Student: The target is the L,D-TPase catalytic domain-containing protein from Hungatella. Everything said here about structure and binding is inferred by computation, not observed in an experiment.
Target sequence: MNEDRAVRPQERTDGPEEKGPGIGLKDKNTEKAEAKQENAGEQKNAGEQELMGNIAAASETDSLILVVGQGGADISLSYHTKNEEGIWTEEFETMGRYGKNGATDDKKEGDKKTPLGTYRFTMAFGVKENPGSILPYHRLTDTDYWVDDPESSHYNRLVDSRSTKKDWKSAEHMAAMVPFYHYGLALDYNSDCVPGNGSAIFLHCMNGTADTGTSGCVKVPEEYMKKLVTSVDEDTRIVIVSDISRLEQENGR
Starting binder sequence: MRIDVERYRGMTVNALDRAQMKLHAEIIATAPSPEEEEEGLRRLAEEFDELDEEAMRRDAERRARRR

In silico complex, binder last:
Amino acid sequence: MNEDRAVRPQERTDGPEEKGPGIGLKDKNTEKAEAKQENAGEQKNAGEQELMGNIAAASETDSLILVVGQGGADISLSYHTKNEEGIWTEEFETMGRYGKNGATDDKKEGDKKTPLGTYRFTMAFGVKENPGSILPYHRLTDTDYWVDDPESSHYNRLVDSRSTKKDWKSAEHMAAMVPFYHYGLALDYNSDCVPGNGSAIFLHCMNGTADTGTSGCVKVPEEYMKKLVTSVDEDTRIVIVSDISRLEQENGR
Amino acid sequence: MRIDVERYRGMTVNALDRAQMKLHAEIIATAPSPEEEEEGLRRLAEEFDELDEEAMRRDAERRARRR
Repeated sequence: MNEDRAVRPQERTDGPEEKGPGIGLKDKNTEKAEAKQENAGEQKNAGEQELMGNIAAASETDSLILVVGQGGADISLSYHTKNEEGIWTEEFETMGRYGKNGATDDKKEGDKKTPLGTYRFTMAFGVKENPGSILPYHRLTDTDYWVDDPESSHYNRLVDSRSTKKDWKSAEHMAAMVPFYHYGLALDYNSDCVPGNGSAIFLHCMNGTADTGTSGCVKVPEEYMKKLVTSVDEDTRIVIVSDISRLEQENGR
Repeated sequence: MRIDVERYRGMTVNALDRAQMKLHAEIIATAPSPEEEEEGLRRLAEEFDELDEEAMRRDAERRARRR
């Protein structure tokens, strides 16, 4: 004789599943509202697959950040992932800023423009504790400098001032850029460090919604920046276009 | 917040950007009301737009002379 004396009175048998008349869980208005919600979800999913199908980089990765200019320095940034079945999902979309002078396919140091195109990330960084970054995370200290002097042999490199002989006249003091560098990701733009082609192109935090455009970086609210740091990997692409109609170009130009 | 523009005149475009980001954060941290915050950020942007134009002009002139 088996006694069911366990402290688990949870028989899942008498769940809320109800078949009797008069339960009236749905009426025509409720069913219409639910059908409308389901159709909107299906239309968004179909639009998502069509959008990603127009992006050349989407065939090369399962993780994609799309930056679309909205006029001036205003942008929309969205993050997309593809599952094992090849289905794309938009994880989030947020507002942001990029170059004060817009975007360009011919960036130069000091032009205050964001480089158009498709890029990868080389590292994550921040003054805050590693939030769970997939990329190598560099916790910023007071000795971290990103050199932006085109005449330096360290142009467009992160250096430690304690171990690097200074030959630059200009550099970002990385840990001093709070709260903007709470979290950041370095793009591989000009990773060959060609003098004068632009340096220190990051994706990083905004400071409030009244924040203006950048000198070339892309910035988003910190809550989304943190999500990006914990989500991107070495295969992630960031695609930067000045408007939605340019998505089919190979490098987003 | 009062900005002493002469402290920043003559800086490179990149140095101005770093200074502006730092001043922006100071305004957010210290403004006594949302209205004063917005006015402070607006004034900061206007002052640095002028400084930036001067710095970009100097940079363009330097590049032209190197040719």
The starting binder is the first parent sequence. What does a variant with V13A, Q20N and A25V do, all three in helix 1?

Tutor: Together, these changes are predicted to destabilize the complex, so the parent sequence stays as it is. In the parent, the binder's V13 rests against the target's G110 and K112, Q20 hydrogen-bonds to the target's K100, and A25 only grazes the target around F180 and N207. The variant's modelled placement is too uncertain to say what replaces those contacts. V13A and Q20N both shorten side chains that reach the target, which may cost contact, but the three changes arrive together and none can be blamed alone.

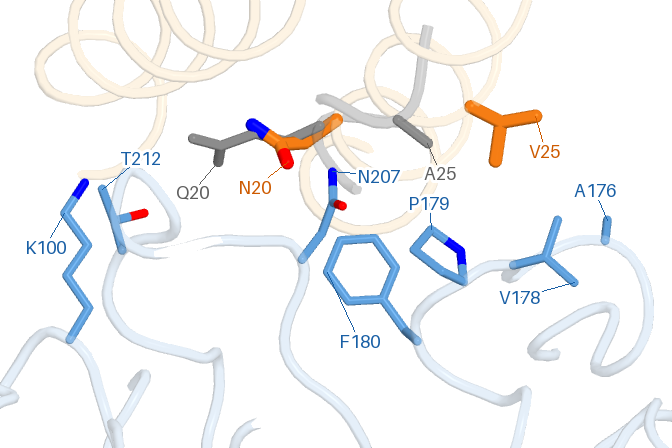
Close-up of the Q20N and A25V changes, with the old side chains gray, the new ones orange and the target's residues, including K100, F180 and N207, blue. Dashes in these pictures mark polar contacts in a single prediction; some don't hold up in repeat predictions, and the text doesn't count them.

Student: Next, M21R in helix 1 comes with D52N and R63Y in helix 2. How does that variant compare?

Tutor: Predicted binding is far weaker, and none of the three is kept. In the parent sequence, the binder's M21 sits against the target's M177 and F180, while D52 forms salt bridges with the target's K100 and K112. R63 has no lasting contact. M21R puts a positive charge where a greasy side chain was, and D52N removes a negative charge facing two lysines. Either could plausibly hurt, but the variant doesn't separate them, and its own pose is unreliable.

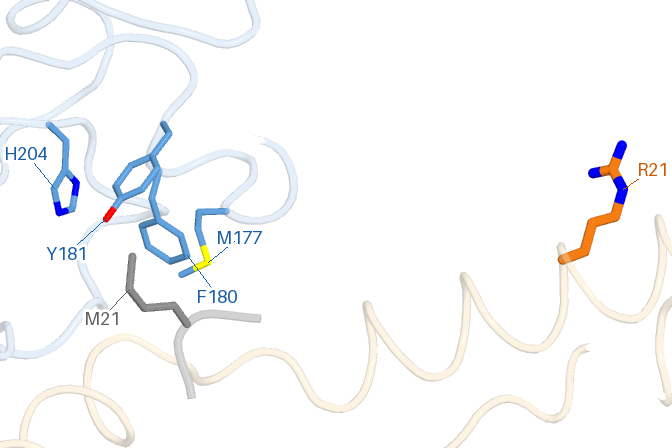
Close-up of the M21R change, with the variant laid onto the parent's pose, near the target's M177, F180, Y181 and H204.

Student: What about R43E alone, a full charge reversal in helix 2?

Tutor: It is predicted to leave binding about the same, and the parent sequence is retained. Neither the binder's R43 nor its replacement E43 holds a steady contact with the target, which fits the flat result. Elsewhere, the binder's R18 loses its packing against the target's A171, with no clear effect on the outcome.

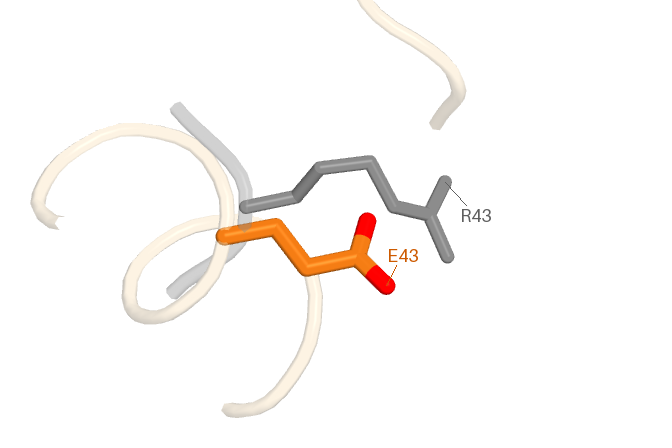
Close-up of the R43E change, where no target residue is near enough to be drawn.

Student: Now D17N in helix 1 is combined with D52T and R66K in helix 2. What is the outcome?

Tutor: This variant is predicted to bind much more weakly, so all three changes are dropped. In the parent, the binder's D17 hydrogen-bonds to the target's S215, D52 pairs with the target's K100 and K112, and R66 forms a salt bridge with the target's E151. R66K keeps its positive charge, whereas D17N and D52T each give up a negative one near target lysines. That loss is a reasonable suspect, though the pose isn't dependable and the changes aren't tested separately.

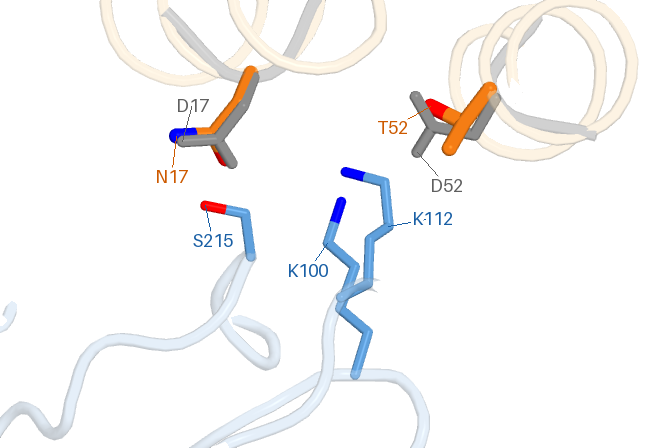
Close-up of the D17N and D52T changes, with the variant laid onto the parent's pose, near the target's K100, K112 and S215.

Student: And R18E in helix 1, together with M56F and R63E in helix 2?

Tutor: The combination is predicted to destabilize the complex, and the parent sequence doesn't change. There, the binder's R18 makes a salt bridge with the target's D148, hydrogen-bonds to S170 and to the backbone of A171, and packs against A171, E172 and M177. M56 packs against the target's D111, and R63 touches nothing steadily. R18E would set a negative charge beside the acidic D148 and E172, so repulsion is a likely contributor. Still, M56F changes a contact residue too, and the model gives no firm picture of the new interface.

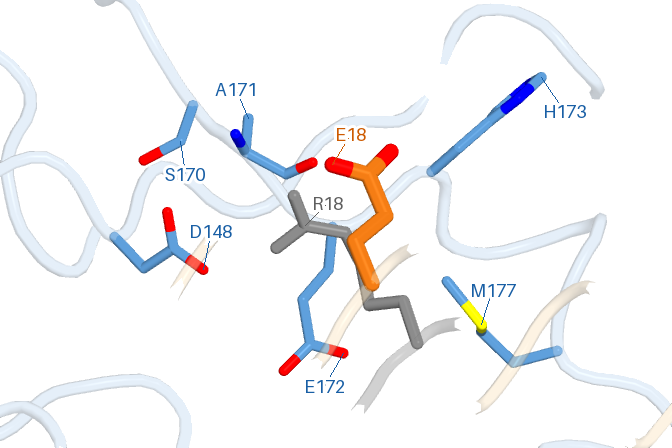
Close-up of the R18E change near the target's D148, S170, A171, E172, H173 and M177.

Student: V13T, H24N and I28V all fall in helix 1. How does this variant fare?

Tutor: Predicted binding is stronger, and all three changes are carried into the new parent sequence. T13 still packs against the target's G110 and K112, and its backbone now hydrogen-bonds to K112. H24 packs against the target's F180, N207 and D211 and hydrogen-bonds to the backbone of N207; N24 keeps the F180 contact and hydrogen-bonds to both N207 and D211. V28 stays against N207, as I28 did. In helix 2, the binder's E38 and A45 gain contacts with the target's A210 and T212. The smaller, polar N24 may suit its polar neighbors better than histidine, but the gain belongs to the group.

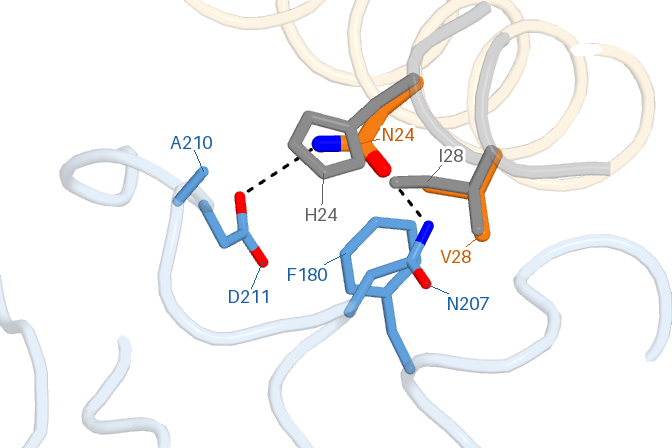
Close-up of the H24N and I28V changes near the target's F180, N207, A210 and D211.

Student: A25V comes back, this time with R2K in the loop before helix 1 and E37Q in helix 2. What is predicted?

Tutor: The variant is predicted to bind more tightly than its parent, so R2K, A25V and E37Q are all carried forward. Where A25 only brushes the target's V178, P179 and N207, V25 packs against F180. Position 2 has no steady contact before or after, and Q37 makes only marginal contact with the target's A210. The binder's R18 no longer packs against the target's E172. Added greasy surface at V25 is the most visible gain, but the three changes aren't separated. A25V also appears in the weaker first variant, so its effect may depend on its companions.

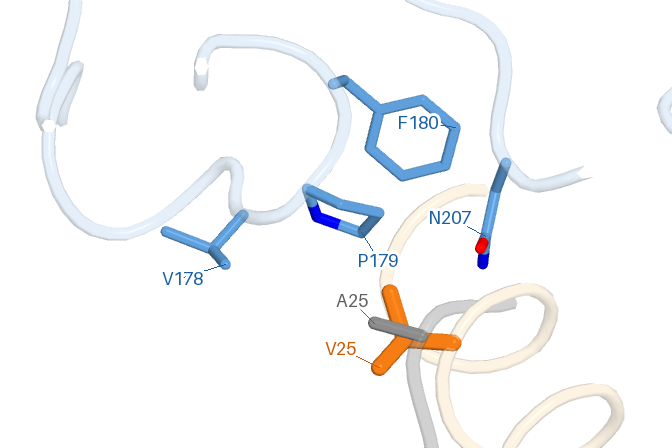
Close-up of the A25V change near the target's V178, P179, F180 and N207.

Student: In helix 2, what does M56H do by itself?

Tutor: It is predicted to destabilize the complex severely, and M56 is retained. In the parent sequence, the binder's M56 packs against the target's D111; H56 has no lasting contact there. Histidine is more polar and less flexible than methionine, which may explain the lost packing. Because this is a single change, the penalty can be assigned to it.

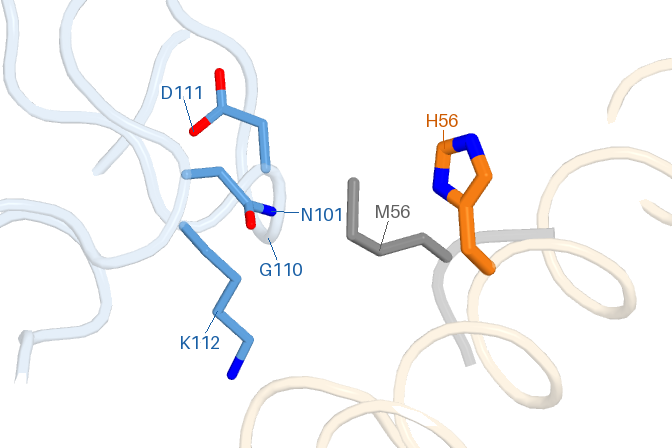
Close-up of the M56H change near the target's N101, G110, D111 and K112.

Student: Position 24 in helix 1 now holds asparagine. What if N24L makes it greasy?

Tutor: Predicted binding is weaker, so N24 stays. L24 packs against the target's F180, N207 and D211, but the hydrogen bonds that N24 makes to N207 and D211 are gone. Leucine can't replace them, and its extra packing apparently doesn't compensate. As a lone change, this shows that asparagine is favored over leucine here.

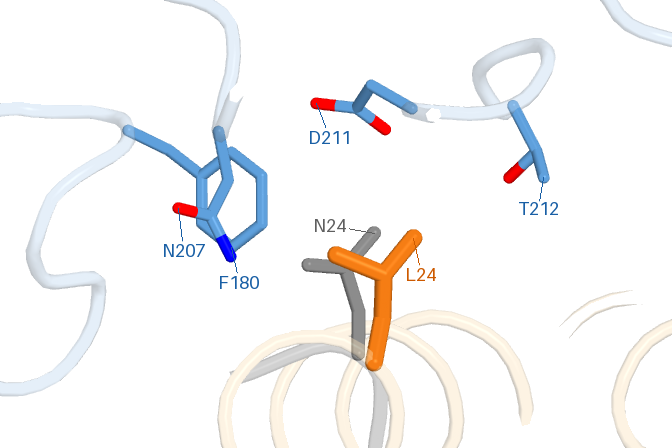
Close-up of the N24L change near the target's F180, N207, D211 and T212.

Student: Then D49Q in helix 2, which swaps an acid for a neutral side chain?

Tutor: This change is predicted to stabilize the complex, and Q49 enters the parent sequence. That is surprising from the local contacts, since the binder's D49 forms a salt bridge with the target's K100 and Q49 has no steady contact. Meanwhile, the binder's D17 gains a salt bridge with the target's K112. The binder's D52 also pairs with K100, so D49's charge may be dispensable, but the contacts don't fully explain the improvement.

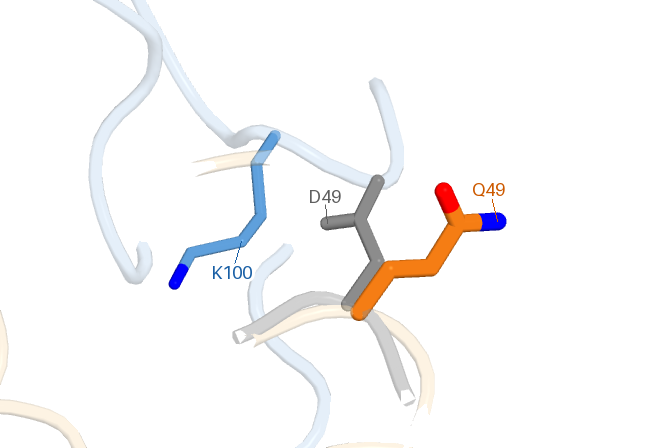
Close-up of the D49Q change near the target's K100.

Student: Back at position 25 in helix 1, what does the larger V25F do?

Tutor: It is predicted to weaken binding greatly, and V25 remains. Valine packs against the target's F180 in the parent. Phenylalanine is also greasy but much bulkier, so a lack of room is a fair inference. The variant's placement is too uncertain to show where the ring would go.

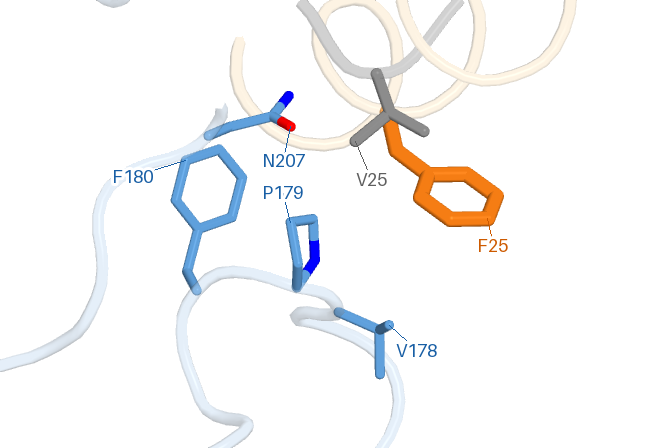
Close-up of the V25F change near the target's V178, P179, F180 and N207.

Student: L41F is another leap in size, in helix 2. Does it follow the same pattern?

Tutor: Yes, the complex is predicted to be strongly destabilized, and L41 is kept. The contacts alone would suggest otherwise: L41 packs against the target's A210, while F41 reaches A210, D211 and T212. The binder's M56 also gains packing against K112. Against that, the binder's T13 loses its packing on K112, and A45 loses T212. The bulkier ring may disturb the fit elsewhere, so more local contact isn't necessarily better.

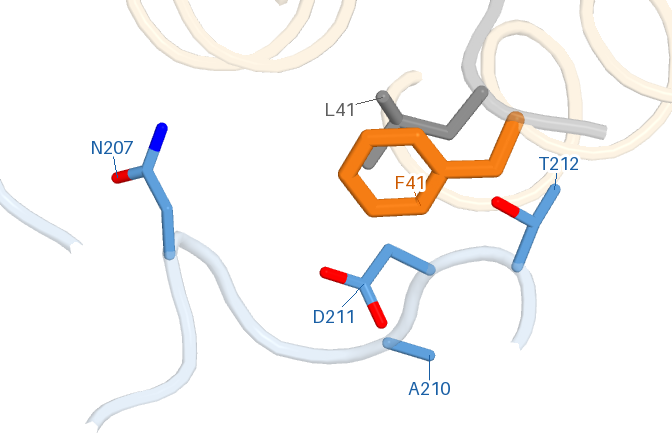
Close-up of the L41F change near the target's N207, A210, D211 and T212.

Student: How about D17E in helix 1 with D52N and M56A in helix 2?

Tutor: Predicted binding drops sharply, and all three are rejected. In the current parent, the binder's D17 forms a salt bridge with the target's K112 and a hydrogen bond to S215. D52 pairs with K100 and packs against K112, while M56 lightly touches N101, G110, D111 and K112. D17E keeps the charge but lengthens the side chain, D52N loses a charge, and M56A loses bulk. Any of these could contribute; without a trustworthy pose, the shares can't be divided.

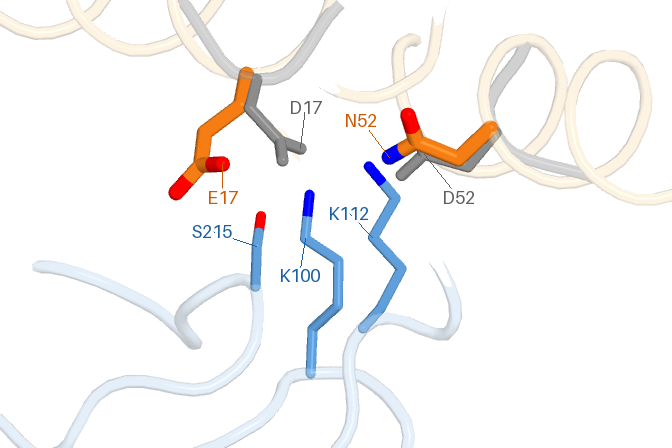
Close-up of the D17E and D52N changes, with the variant laid onto the parent's pose, near the target's K100, K112 and S215.

Student: If phenylalanine is tried at position 25, what about tyrosine, V25Y?

Tutor: V25Y is also predicted to bind much more weakly, leaving the parent sequence intact. Its ring carries a polar group, yet the result resembles that of V25F. Size is the simplest shared explanation, although the model again offers no clear view of how Y25 would meet the target's F180.

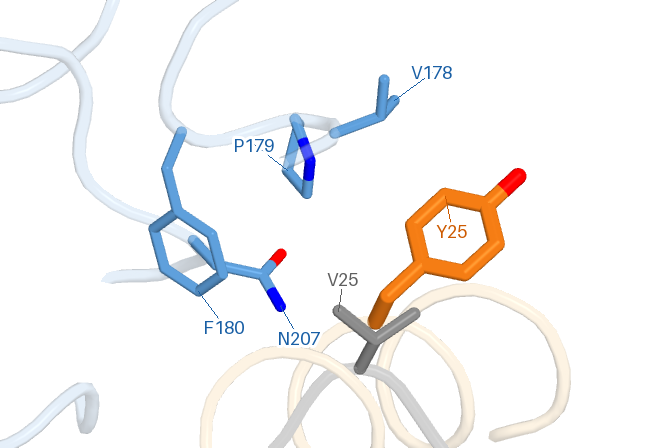
Close-up of the V25Y change near the target's V178, P179, F180 and N207.

Student: What happens when E38Q removes a charge from helix 2?

Tutor: Little changes: predicted binding is about the same, and E38 stays in the parent sequence. Both E38 and Q38 pack against the target's A210. The two side chains are similar in size, and A210's side chain has no charge to pair with, so the negative charge seems unimportant here.

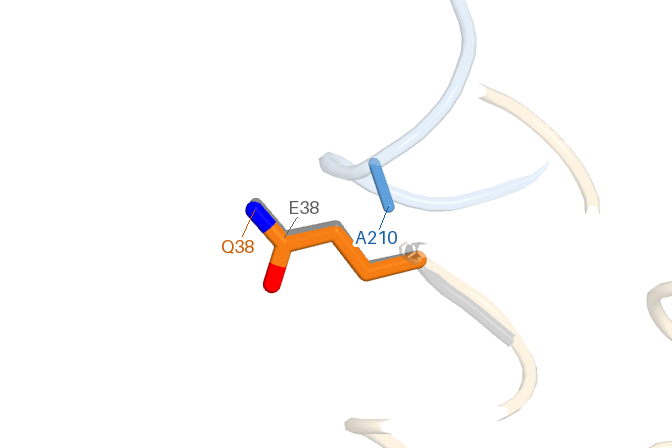
Close-up of the E38Q change near the target's A210.

Student: And D17E with R18P in helix 1, plus D52N in helix 2?

Tutor: The complex is predicted to be far less stable, and the parent sequence stands. There, the binder's D17 contacts the target's K112 and S215, R18 forms a salt bridge with D148 and a hydrogen bond to S170, and D52 engages K100 and K112. R18P removes a positive charge and puts a helix-disrupting proline inside helix 1, a plausible source of trouble. Even so, the other two changes also alter contact residues, and the new pose is unreliable.

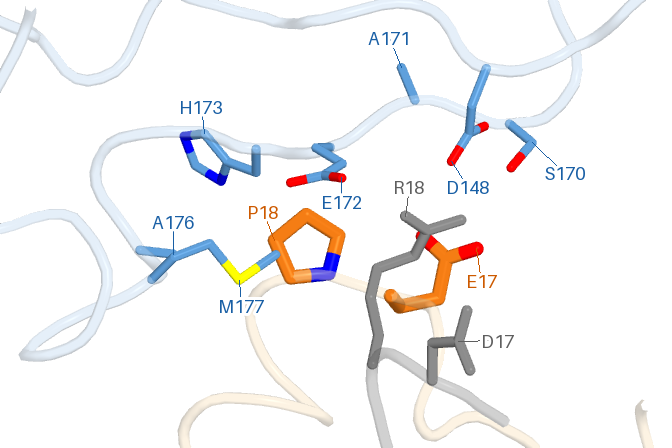
Close-up of the D17E and R18P changes, with the variant laid onto the parent's pose, near the target's D148, S170, A171, E172 and M177.

Student: Which sequence ends up best?

Tutor: It is the parent sequence carrying R2K, V13T, H24N, A25V, I28V, E37Q and D49Q, and it is predicted to bind far more tightly than the starting binder.
Final binder sequence: MKIDVERYRGMTTNALDRAQMKLNVEIVATAPSPEEQEEGLRRLAEEFQELDEEAMRRDAERRARRR

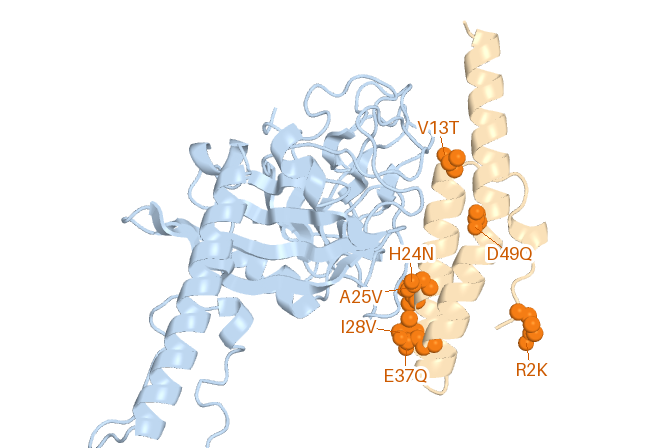
The whole final complex, with the target pale blue, the binder pale orange and the side chains that differ from the start shown as orange spheres.

Student: So what does this target want from a binder?

Tutor: The predictions favor matching charges at a few places. The binder's D17 and D52 face the target's lysines K112 and K100, while R18 and R66 face its acids D148 and E151. Every variant that alters these four residues does worse, but always in combination, so their individual importance remains likely rather than shown. D49Q warns that another acid near K100 isn't automatically useful.

Between the charged contacts, fit matters. Position 25 favors valine over phenylalanine or tyrosine, and position 41 favors leucine over phenylalanine, so bulky rings are best avoided at both. Position 56 favors methionine over histidine; phenylalanine and alanine appear there only in losing groups. M21 and V28 supply further greasy contact, and M21R belongs to a losing group. At position 24, asparagine's hydrogen bonds to the target's N207 and D211 are favored over leucine's packing.

T13 sits well beside the target's K112, though its benefit isn't isolated. Positions 38 and 43 look tolerant, since E38Q and R43E barely matter. Overall, the predictions favor keeping the charge pairs, using modest greasy side chains near F180 and A210, and not judging a change by its local contacts alone.